Student: The target is a DUF1653 domain-containing protein from Succinivibrio: MTRPEPLNGEIFKHFKNNYYHIICVGHHSETEERMVVYERISKDDYLKDGSVIPVMEPCIRPLEMFMSEVDHQKYPDVEQKYRFERI

The starting antibody Fv, numbered sequentially along each chain, is: VH: QVQLQQSRAELARPGASVKMSCKASGYTFTYVGMQWVKQRPGQALEWIGYIFPLNGETKNNQKFKDKATLTADKSSSTAYMQLSSLTSDDSAVYYCARYLLLHNYWGQGTTLTVSS VL: DIVLTQSPAILSVTPGDSVSLSCRASQSISNYLHWYQQRSHESPRLLITYASDRASGIPSRFSGNGSGTDFTLNINSVETEDFGMYFCQQDAQYPVTFGGGTKLEIK

This is the structural model for those sequences.
């Protein structure tokens, strides 16, 4: 089963326990590769009341890589299936 | 505290349009998506779609593509849904809800009655 | 669209009884299944996320299990405030869809 692409404004948890806010999904203007723009947010403020407070400049990553599974050979103690999971 | 205050009940005739509102407070409206859900008695709840207020992008259920139009006004922290070409099938309670799974909040609902 | 079929349509019980509510998906949705409660004249309230994770503030008598196509909401020792409608929702695929609901009513 293929999970849905991120929607703008959704919150994802990275398997290293950082929280990220989805700004948009687009494409690289030259290669057409699908890209996701996202930003790390304050975990404590989000857990408190759902406040979305960016704490670093935005990141950009290929959508395929954003949606990919954790490499459990490299991270054998991680239980999370996907590198980023919606919360 | 988070609040989603929806507009009052609407009575409309077939063929008309209505625009209902959902005023948000207690959080950063522009950074969080807002979804809309239709509830008819005796039928399953139906997801209408979602809007991201920061840039106005929407994700719509294809079933409602020509029925519902979602907009947002960032300055007033208010999401809107316009329903067009009303029929008796549009009589329902309509909810707005903050599109966050961990911090799921719903408005009180707006009842629409379409009668000839 | 993914169809969610809930059964039974109505559960009549006495407070203190334990019950199980079923939600079946027309295709695998992994664990992308969420449970809501709706009391009379109220907005829906999230109970369970990802099939088994209780939402904040939800009493421990509510629990969920399942994966793939078959999901269960359990209510251990029903209390009087638990009567109302229960429905499941999936967001594994768009559009988001809901089950038809199970009414939990007093016997």
């Amino acid at each position: 089963m293929t999970r849905p692409e991120p929607l703008n404004g959704e919150i994802f948890k990275h398997f290293k326990n950082n929280y990220y806010h989805i700004i948009c999904v687009g494409h690289h203007s030259e290669t057409e590769e699908r890209m996701v723009v996202y930003e790390r947010i304050s975990k404590d403020d989000y857990l408190k009341d759902g406040s979305v407070i960016p704490v670093m400049e935005p990141c950009i990553r290929p959508l395929e890589m954003f949606m990919s599974e954790v490499d459990h050979q490299k991270y054998p103690d991680v239980e999370q299936k996907y590198r980023f999971e919606r919360i | 505290q988070v609040q989603l205050q929806q507009s009052r009940a609407e009575l409309a005739r077939p063929g008309a349009s209505v625009k209902m509102s959902c005023k948000a407070s207690g959080y950063t409206f522009t950074y969080v998506g807002m979804q809309w859900v239709k509830q008819r008695p005796g039928q399953a709840l139906e997801w209408i779609g979602y809007i991201f207020p920061l840039n106005g992008e929407t994700k719509n259920n294809q079933k409602f593509k020509d029925k519902a139009t979602l907009t947002a006004d960032k300055s007033s922290s208010t999401a809107y849904m316009q329903l067009s070409s009303l029929t008796s099938d549009d009589s329902a309670v309509y909810y707005c809800a903050r599109y966050l799974l961990l911090h799921n909040y719903w408005g009180q609902g707006t009842t629409l009655t379409v009668s000839s | 669209d993914i169809v969610l079929t809930q059964s039974p349509a109505i559960l009549s019980v006495t407070p203190g009884d334990s019950v199980s509510l079923s939600c079946r998906a027309s295709q695998s949705i992994s664990n992308y299944l969420h449970w809501y409660q709706q009391r009379s004249h109220e907005s829906p309230r999230l109970l369970i996320t990802y099939a088994s994770d209780r939402a904040s503030g939800i009493p421990s008598r509510f629990s969920g299990n399942g994966s793939g196509t078959d999901f269960t909401l359990n209510i251990n020792s029903v209390e009087t405030e638990d009567f109302g409608m229960y429905f499941c929702q999936q967001d594994a695929q768009y559009p988001v869809t809901f089950g038809g609901g199970t009414k939990l009513e007093i016997k």

Tutor: All structures and outcomes here are computed, not measured, and each effect comes from comparing predicted interfaces.

Student: Light-chain S28, in CDR-L1, only grazes target M1. Would S28L be worth keeping?

Tutor: Not especially; predicted binding barely changes. Leucine also just brushes M1, so the running best stays.

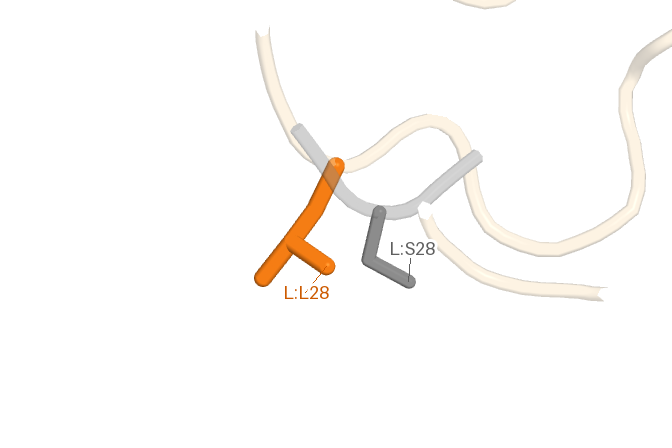
Light-chain S28L, old side chain gray and new orange, with no target residue (blue in these close-ups) near enough to draw. Each close-up shows one of several predicted models, with close polar atoms joined by dashes; some don't hold up in repeat predictions, and the text doesn't count them.

Student: Heavy-chain Y99, in CDR-H3, rests against target L7 and E10. Is binding impaired by Y99H?

Tutor: Not at all; it's greatly enhanced in the prediction, and this mutant becomes the running best. Histidine keeps both contacts, adds R86, and hydrogen-bonds to E10 and R86. Heavy-chain L101 and L102 now reach target I87, and light-chain Y32 bonds to E85. A smaller ring that can both donate and accept hydrogen bonds probably suits this charged spot.

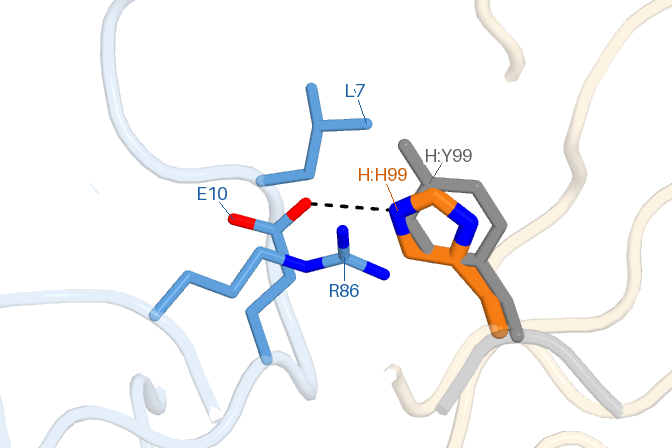
Heavy-chain Y99H with target L7, E10 and R86.

Student: Heavy-chain Y31, in CDR-H1, touches target H21 and V52 and bonds to H21 through its backbone. Heavy-chain N104, in CDR-H3, has no lasting contact. What happens with Y31R plus N104P?

Tutor: Predicted binding increases, and both join the running best. Arginine keeps the old contacts, reaches target P54 and hydrogen-bonds to the V52 backbone, while proline stays off the target. Arginine's reach may help, or proline may stiffen the loop; neither is tested alone.

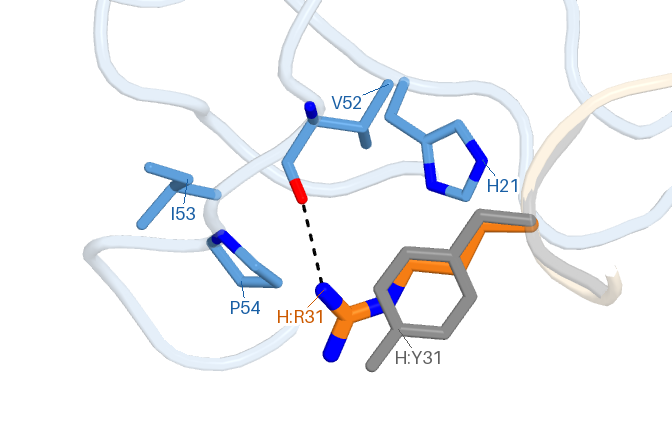
Heavy-chain Y31R with target H21, V52, I53 and P54.

Student: Heavy-chain H99 bridges target E10 and R86. Nearby, heavy-chain H103 lies against target Y46, D49 and G50 and bonds to the backbones of Y46, L47 and G50. Should I expect H99L with H103K to boost binding?

Tutor: No, expect a steep decline in modelled binding. Leucine makes no stable contact, and lysine keeps only the L47 bond, with some packing. The lost hydrogen bonds probably matter, but the blame can't be divided.

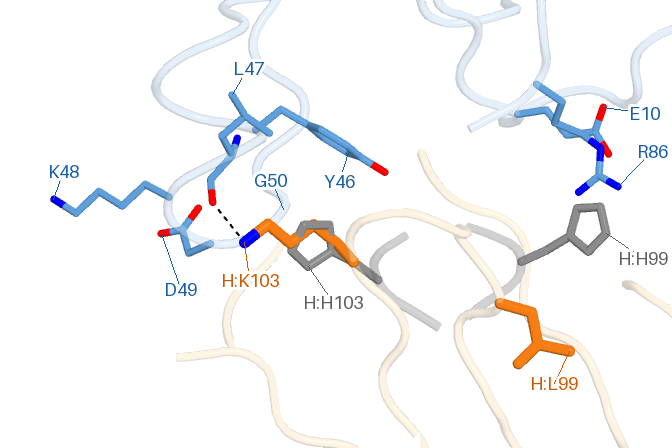
Heavy-chain H99L and H103K with target E10, Y46 to G50, and R86.

Student: Heavy-chain G56, in CDR-H2, has no regular target partner. Does G56D disrupt association?

Tutor: No, predicted association is essentially unaffected. Aspartate finds no partner either, and we keep glycine.

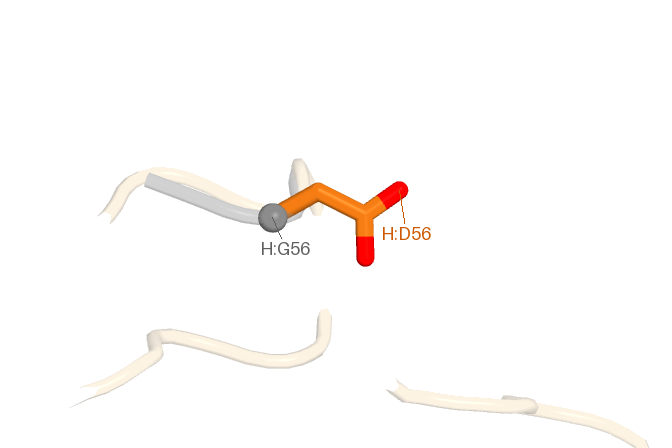
Heavy-chain G56D, with no target residue near enough to draw.

Student: Light-chain Y50, in CDR-L2, leans on target R86 and hydrogen-bonds to its backbone. Is Y50R worth adopting?

Tutor: No, predicted binding falls sharply. Arginine only skims R86 and I87. Heavy-chain H99 and L101 lose R86, although light-chain Y32 and D91 gain contacts with it. The tyrosine may hold R86 where CDR-H3 can meet it.

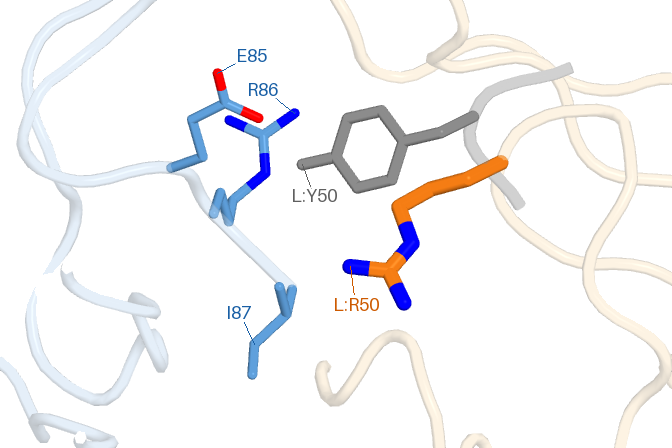
Light-chain Y50R with target E85, R86 and I87.

Student: Heavy-chain L102, in CDR-H3, touches target Y46 and I87, pairing backbones with I87. Is binding impaired by L102N together with H99Q at the E10–R86 bridge?

Tutor: Yes, predicted binding is severely impaired. The mutant has no reliable modelled placement, so its contacts can't be read, and either replacement could be responsible.

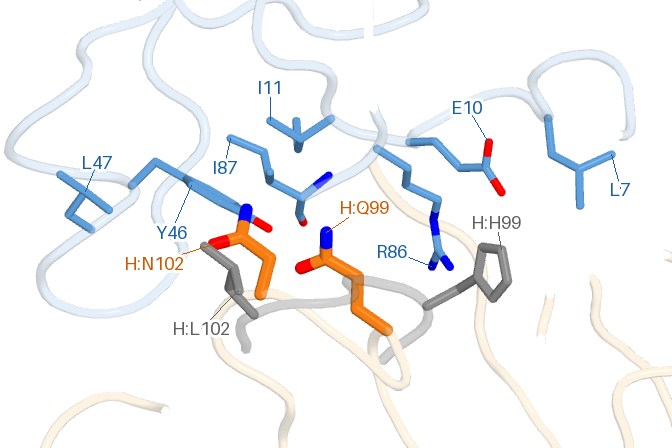
Heavy-chain H99Q and L102N laid onto the earlier design's pose, with target residues including E10, Y46, R86 and I87.

Student: Back to light-chain Y50, against target R86. What happens with Y50A?

Tutor: Computed binding decreases greatly. Alanine loses hold of the target, heavy-chain H99 again loses R86, and heavy-chain L101 loses its backbone bond to I87. Since a neutral residue also does poorly, arginine's charge is unlikely to be the whole explanation.

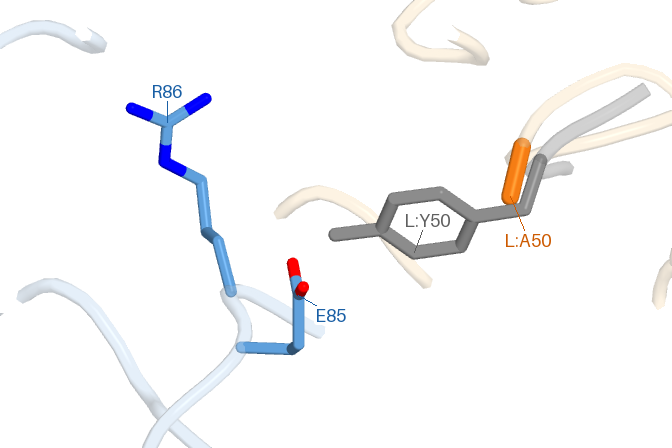
Light-chain Y50A with target E85 and R86.

Student: Heavy-chain F52, in CDR-H2, covers target N8 and G9. Should I expect a boost from F52Y?

Tutor: Yes, a boost is predicted, and this mutant becomes the running best. Tyrosine covers the same residues with no new hydrogen bond apparent, so the contacts don't explain the gain.

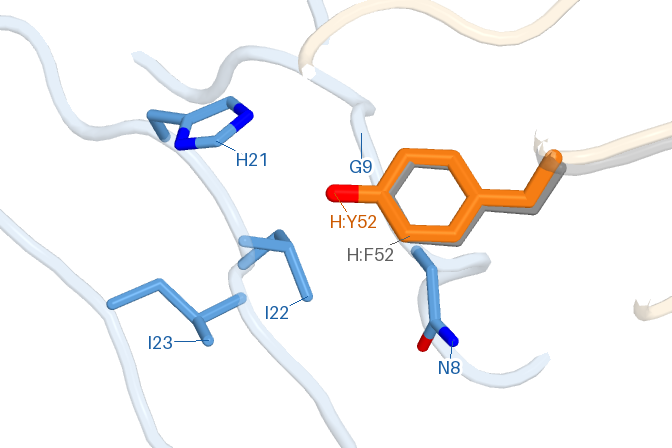
Heavy-chain F52Y with target N8, G9 and H21 to I23.

Student: Heavy-chain Y50, also in CDR-H2, sits against target L7 and bonds to the N8 backbone. Does Y50R disrupt association?

Tutor: Yes, predicted association weakens. Arginine keeps both contacts, but heavy-chain H99 loses its bonds to target E10 and R86. The added charge or flexibility may unsettle that network.

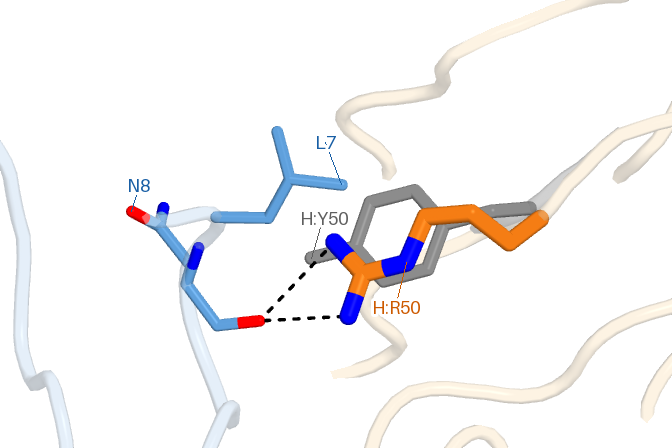
Heavy-chain Y50R with target L7 and N8.

Student: Would replacing light-chain Y50, the ring on target R86, with isoleucine pay off?

Tutor: No, modelled binding declines heavily with Y50I. Isoleucine merely brushes I87, and the heavy chain suffers the losses seen with alanine. Hydrophobic bulk alone seems insufficient.

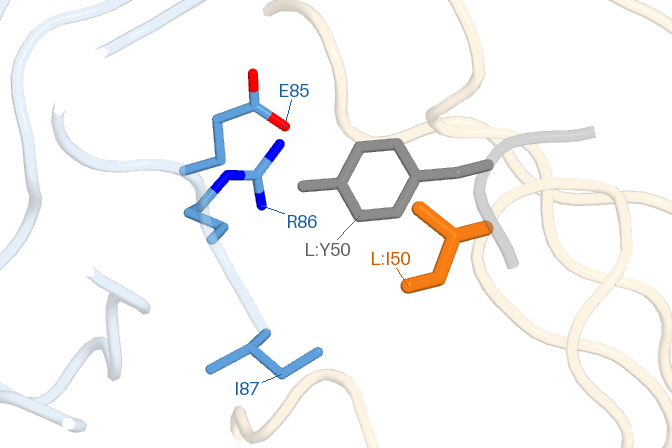
Light-chain Y50I with target E85, R86 and I87.

Student: Light-chain S30 in CDR-L1 and A92 in CDR-L3 both touch target M1. Do S30F and A92N together impair binding?

Tutor: Yes, greatly, in the prediction. Both lose M1: phenylalanine grazes target K81, and asparagine grazes R3 and P4. Small residues may leave room for the target's N-terminus, though neither replacement is isolated.

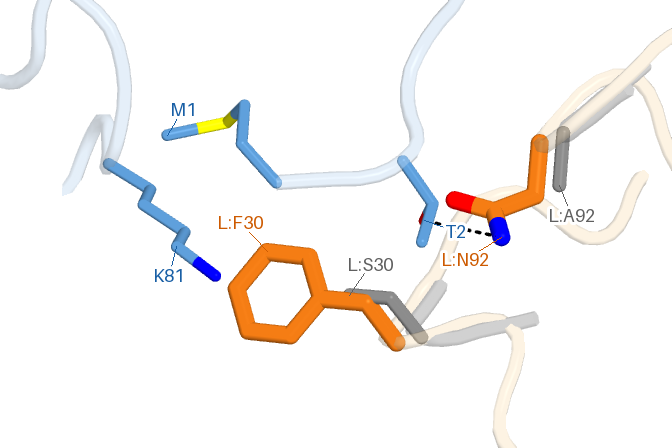
Light-chain S30F and A92N with target M1, T2 and K81.

Student: Heavy-chain Y52 now lies over target N8 and G9. What does Y52I do?

Tutor: Predicted binding drops a long way. Isoleucine keeps N8 but loses G9, while heavy-chain R31 loses target V52 and H99 loses its R86 bond. A flat ring, whether phenylalanine or tyrosine, probably fits over glycine better than a branched side chain.

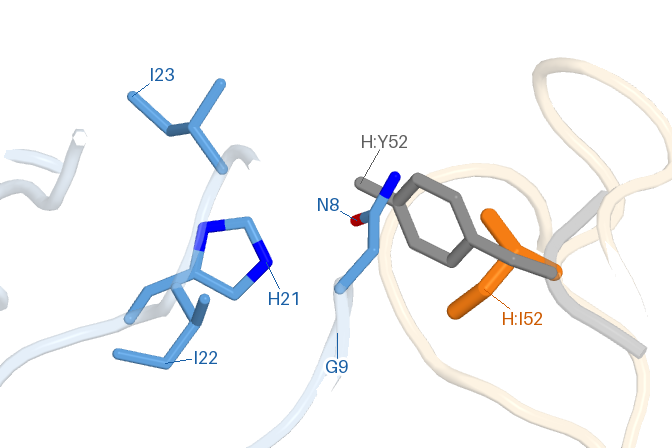
Heavy-chain Y52I with target N8, G9 and H21 to I23.

Student: Light-chain Y32, in CDR-L1, touches target M1 and hydrogen-bonds to E85. Might Y32R boost binding?

Tutor: No, expect a large decline in computed binding. Rather than pairing with E85, arginine lies against R86 and bonds to its backbone, bringing two positive charges together. Heavy-chain H99 loses R86 as well, so repulsion and rearrangement may both contribute.

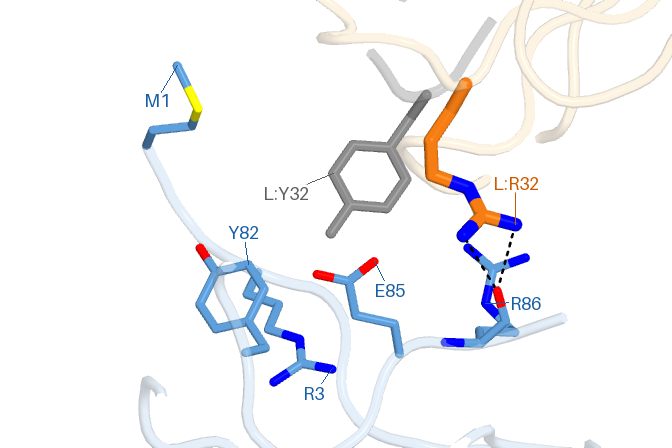
Light-chain Y32R with target M1, R3, Y82, E85 and R86.

Student: Heavy-chain L102 contacts target Y46 and I87. Does L102N alone disrupt association?

Tutor: Yes, predicted association is badly disrupted. Asparagine still touches I87 but loses Y46 and the backbone bond, and light-chain Y32 lets go of E85. These neighbours seem to need a hydrophobic partner. Because this replacement does so much alone, the earlier double mutant tells us little about H99Q.

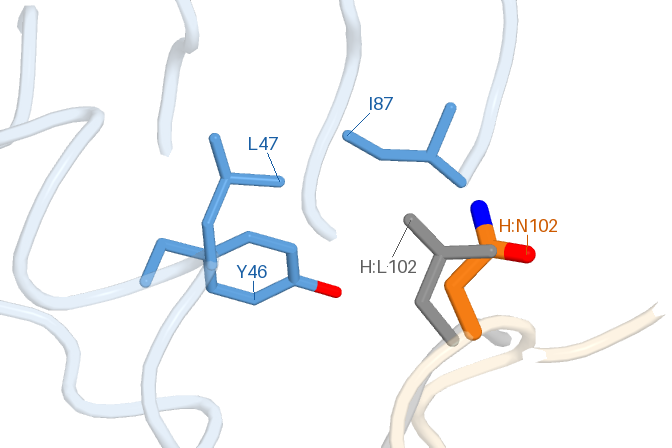
Heavy-chain L102N with target Y46, L47 and I87.

Student: Light-chain Y50 both packs against target R86 and bonds to its backbone. Would Y50Q be worth keeping?

Tutor: No, predicted binding declines steeply. Glutamine preserves the bond but not the packing, and heavy-chain H99 and L101 lose R86. All four replacements here remove the ring, suggesting that it positions R86.

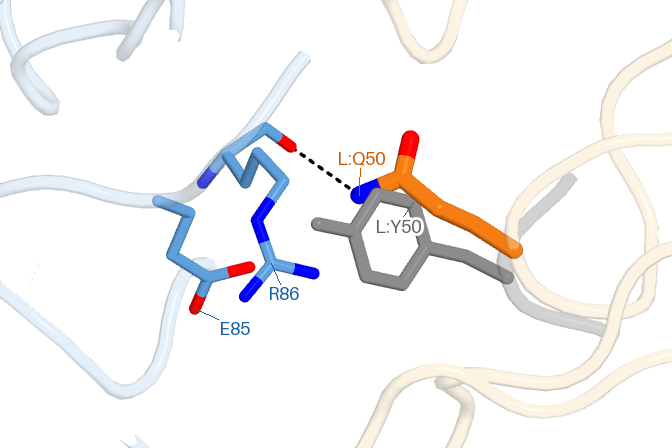
Light-chain Y50Q with target E85 and R86.

Student: Heavy-chain L101, in CDR-H3, nestles against target R86 and I87 and pairs backbones with I87. Is binding impaired by L101E?

Tutor: Yes, severely, by prediction, and no trustworthy placement emerges. Despite the nearby arginine, putting a charge against hydrophobic I87 may cost too much.

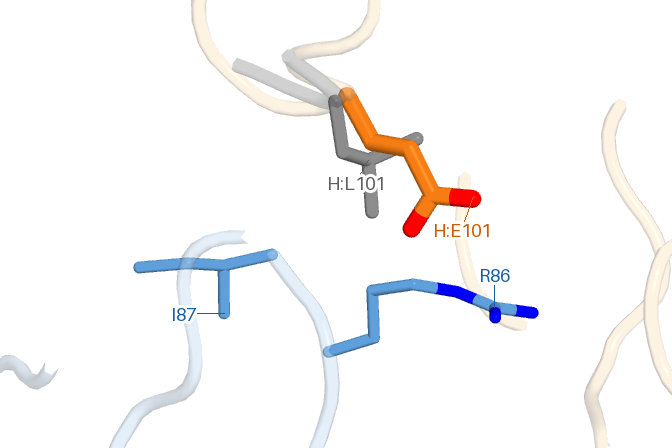
Heavy-chain L101E with target R86 and I87.

Student: Which design is best overall?

Tutor: The one carrying heavy-chain Y31R, F52Y, Y99H and N104P. Its modelled interface is confident, and its predicted binding is far better than the start's: VH: QVQLQQSRAELARPGASVKMSCKASGYTFTRVGMQWVKQRPGQALEWIGYIYPLNGETKNNQKFKDKATLTADKSSSTAYMQLSSLTSDDSAVYYCARHLLLHPYWGQGTTLTVSS VL: DIVLTQSPAILSVTPGDSVSLSCRASQSISNYLHWYQQRSHESPRLLITYASDRASGIPSRFSGNGSGTDFTLNINSVETEDFGMYFCQQDAQYPVTFGGGTKLEIK

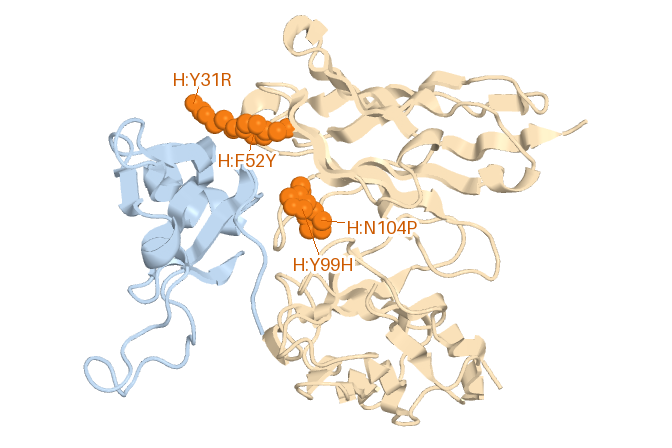
The final complex, target pale blue and binder pale orange, with side chains that differ from the start as orange spheres.

Student: So what does this target want from a binder?

Tutor: The predictions favor a network around target R86. Heavy-chain H99 bridges it to E10, light-chain Y50 lays a ring against it, and light-chain D91 supplies a salt bridge. Beside these, they favor leucines at heavy-chain 101 and 102 against target I87 and Y46, and tyrosine at light-chain 32 for E85. Tyrosines at heavy-chain 50 and 52 suit target L7 to G9.

With less certainty, since these change only in pairs, they favor heavy-chain R31 with P104, heavy-chain H103 on the target backbone near Y46, and small residues at light-chain 30 and 92.

They argue against swapping those tyrosines for non-aromatic residues, adding positive charge beside R86, or making either leucine polar. Many mutants with weaker predicted binding lose H99's hold on R86, so look beyond the replaced residue when judging a design.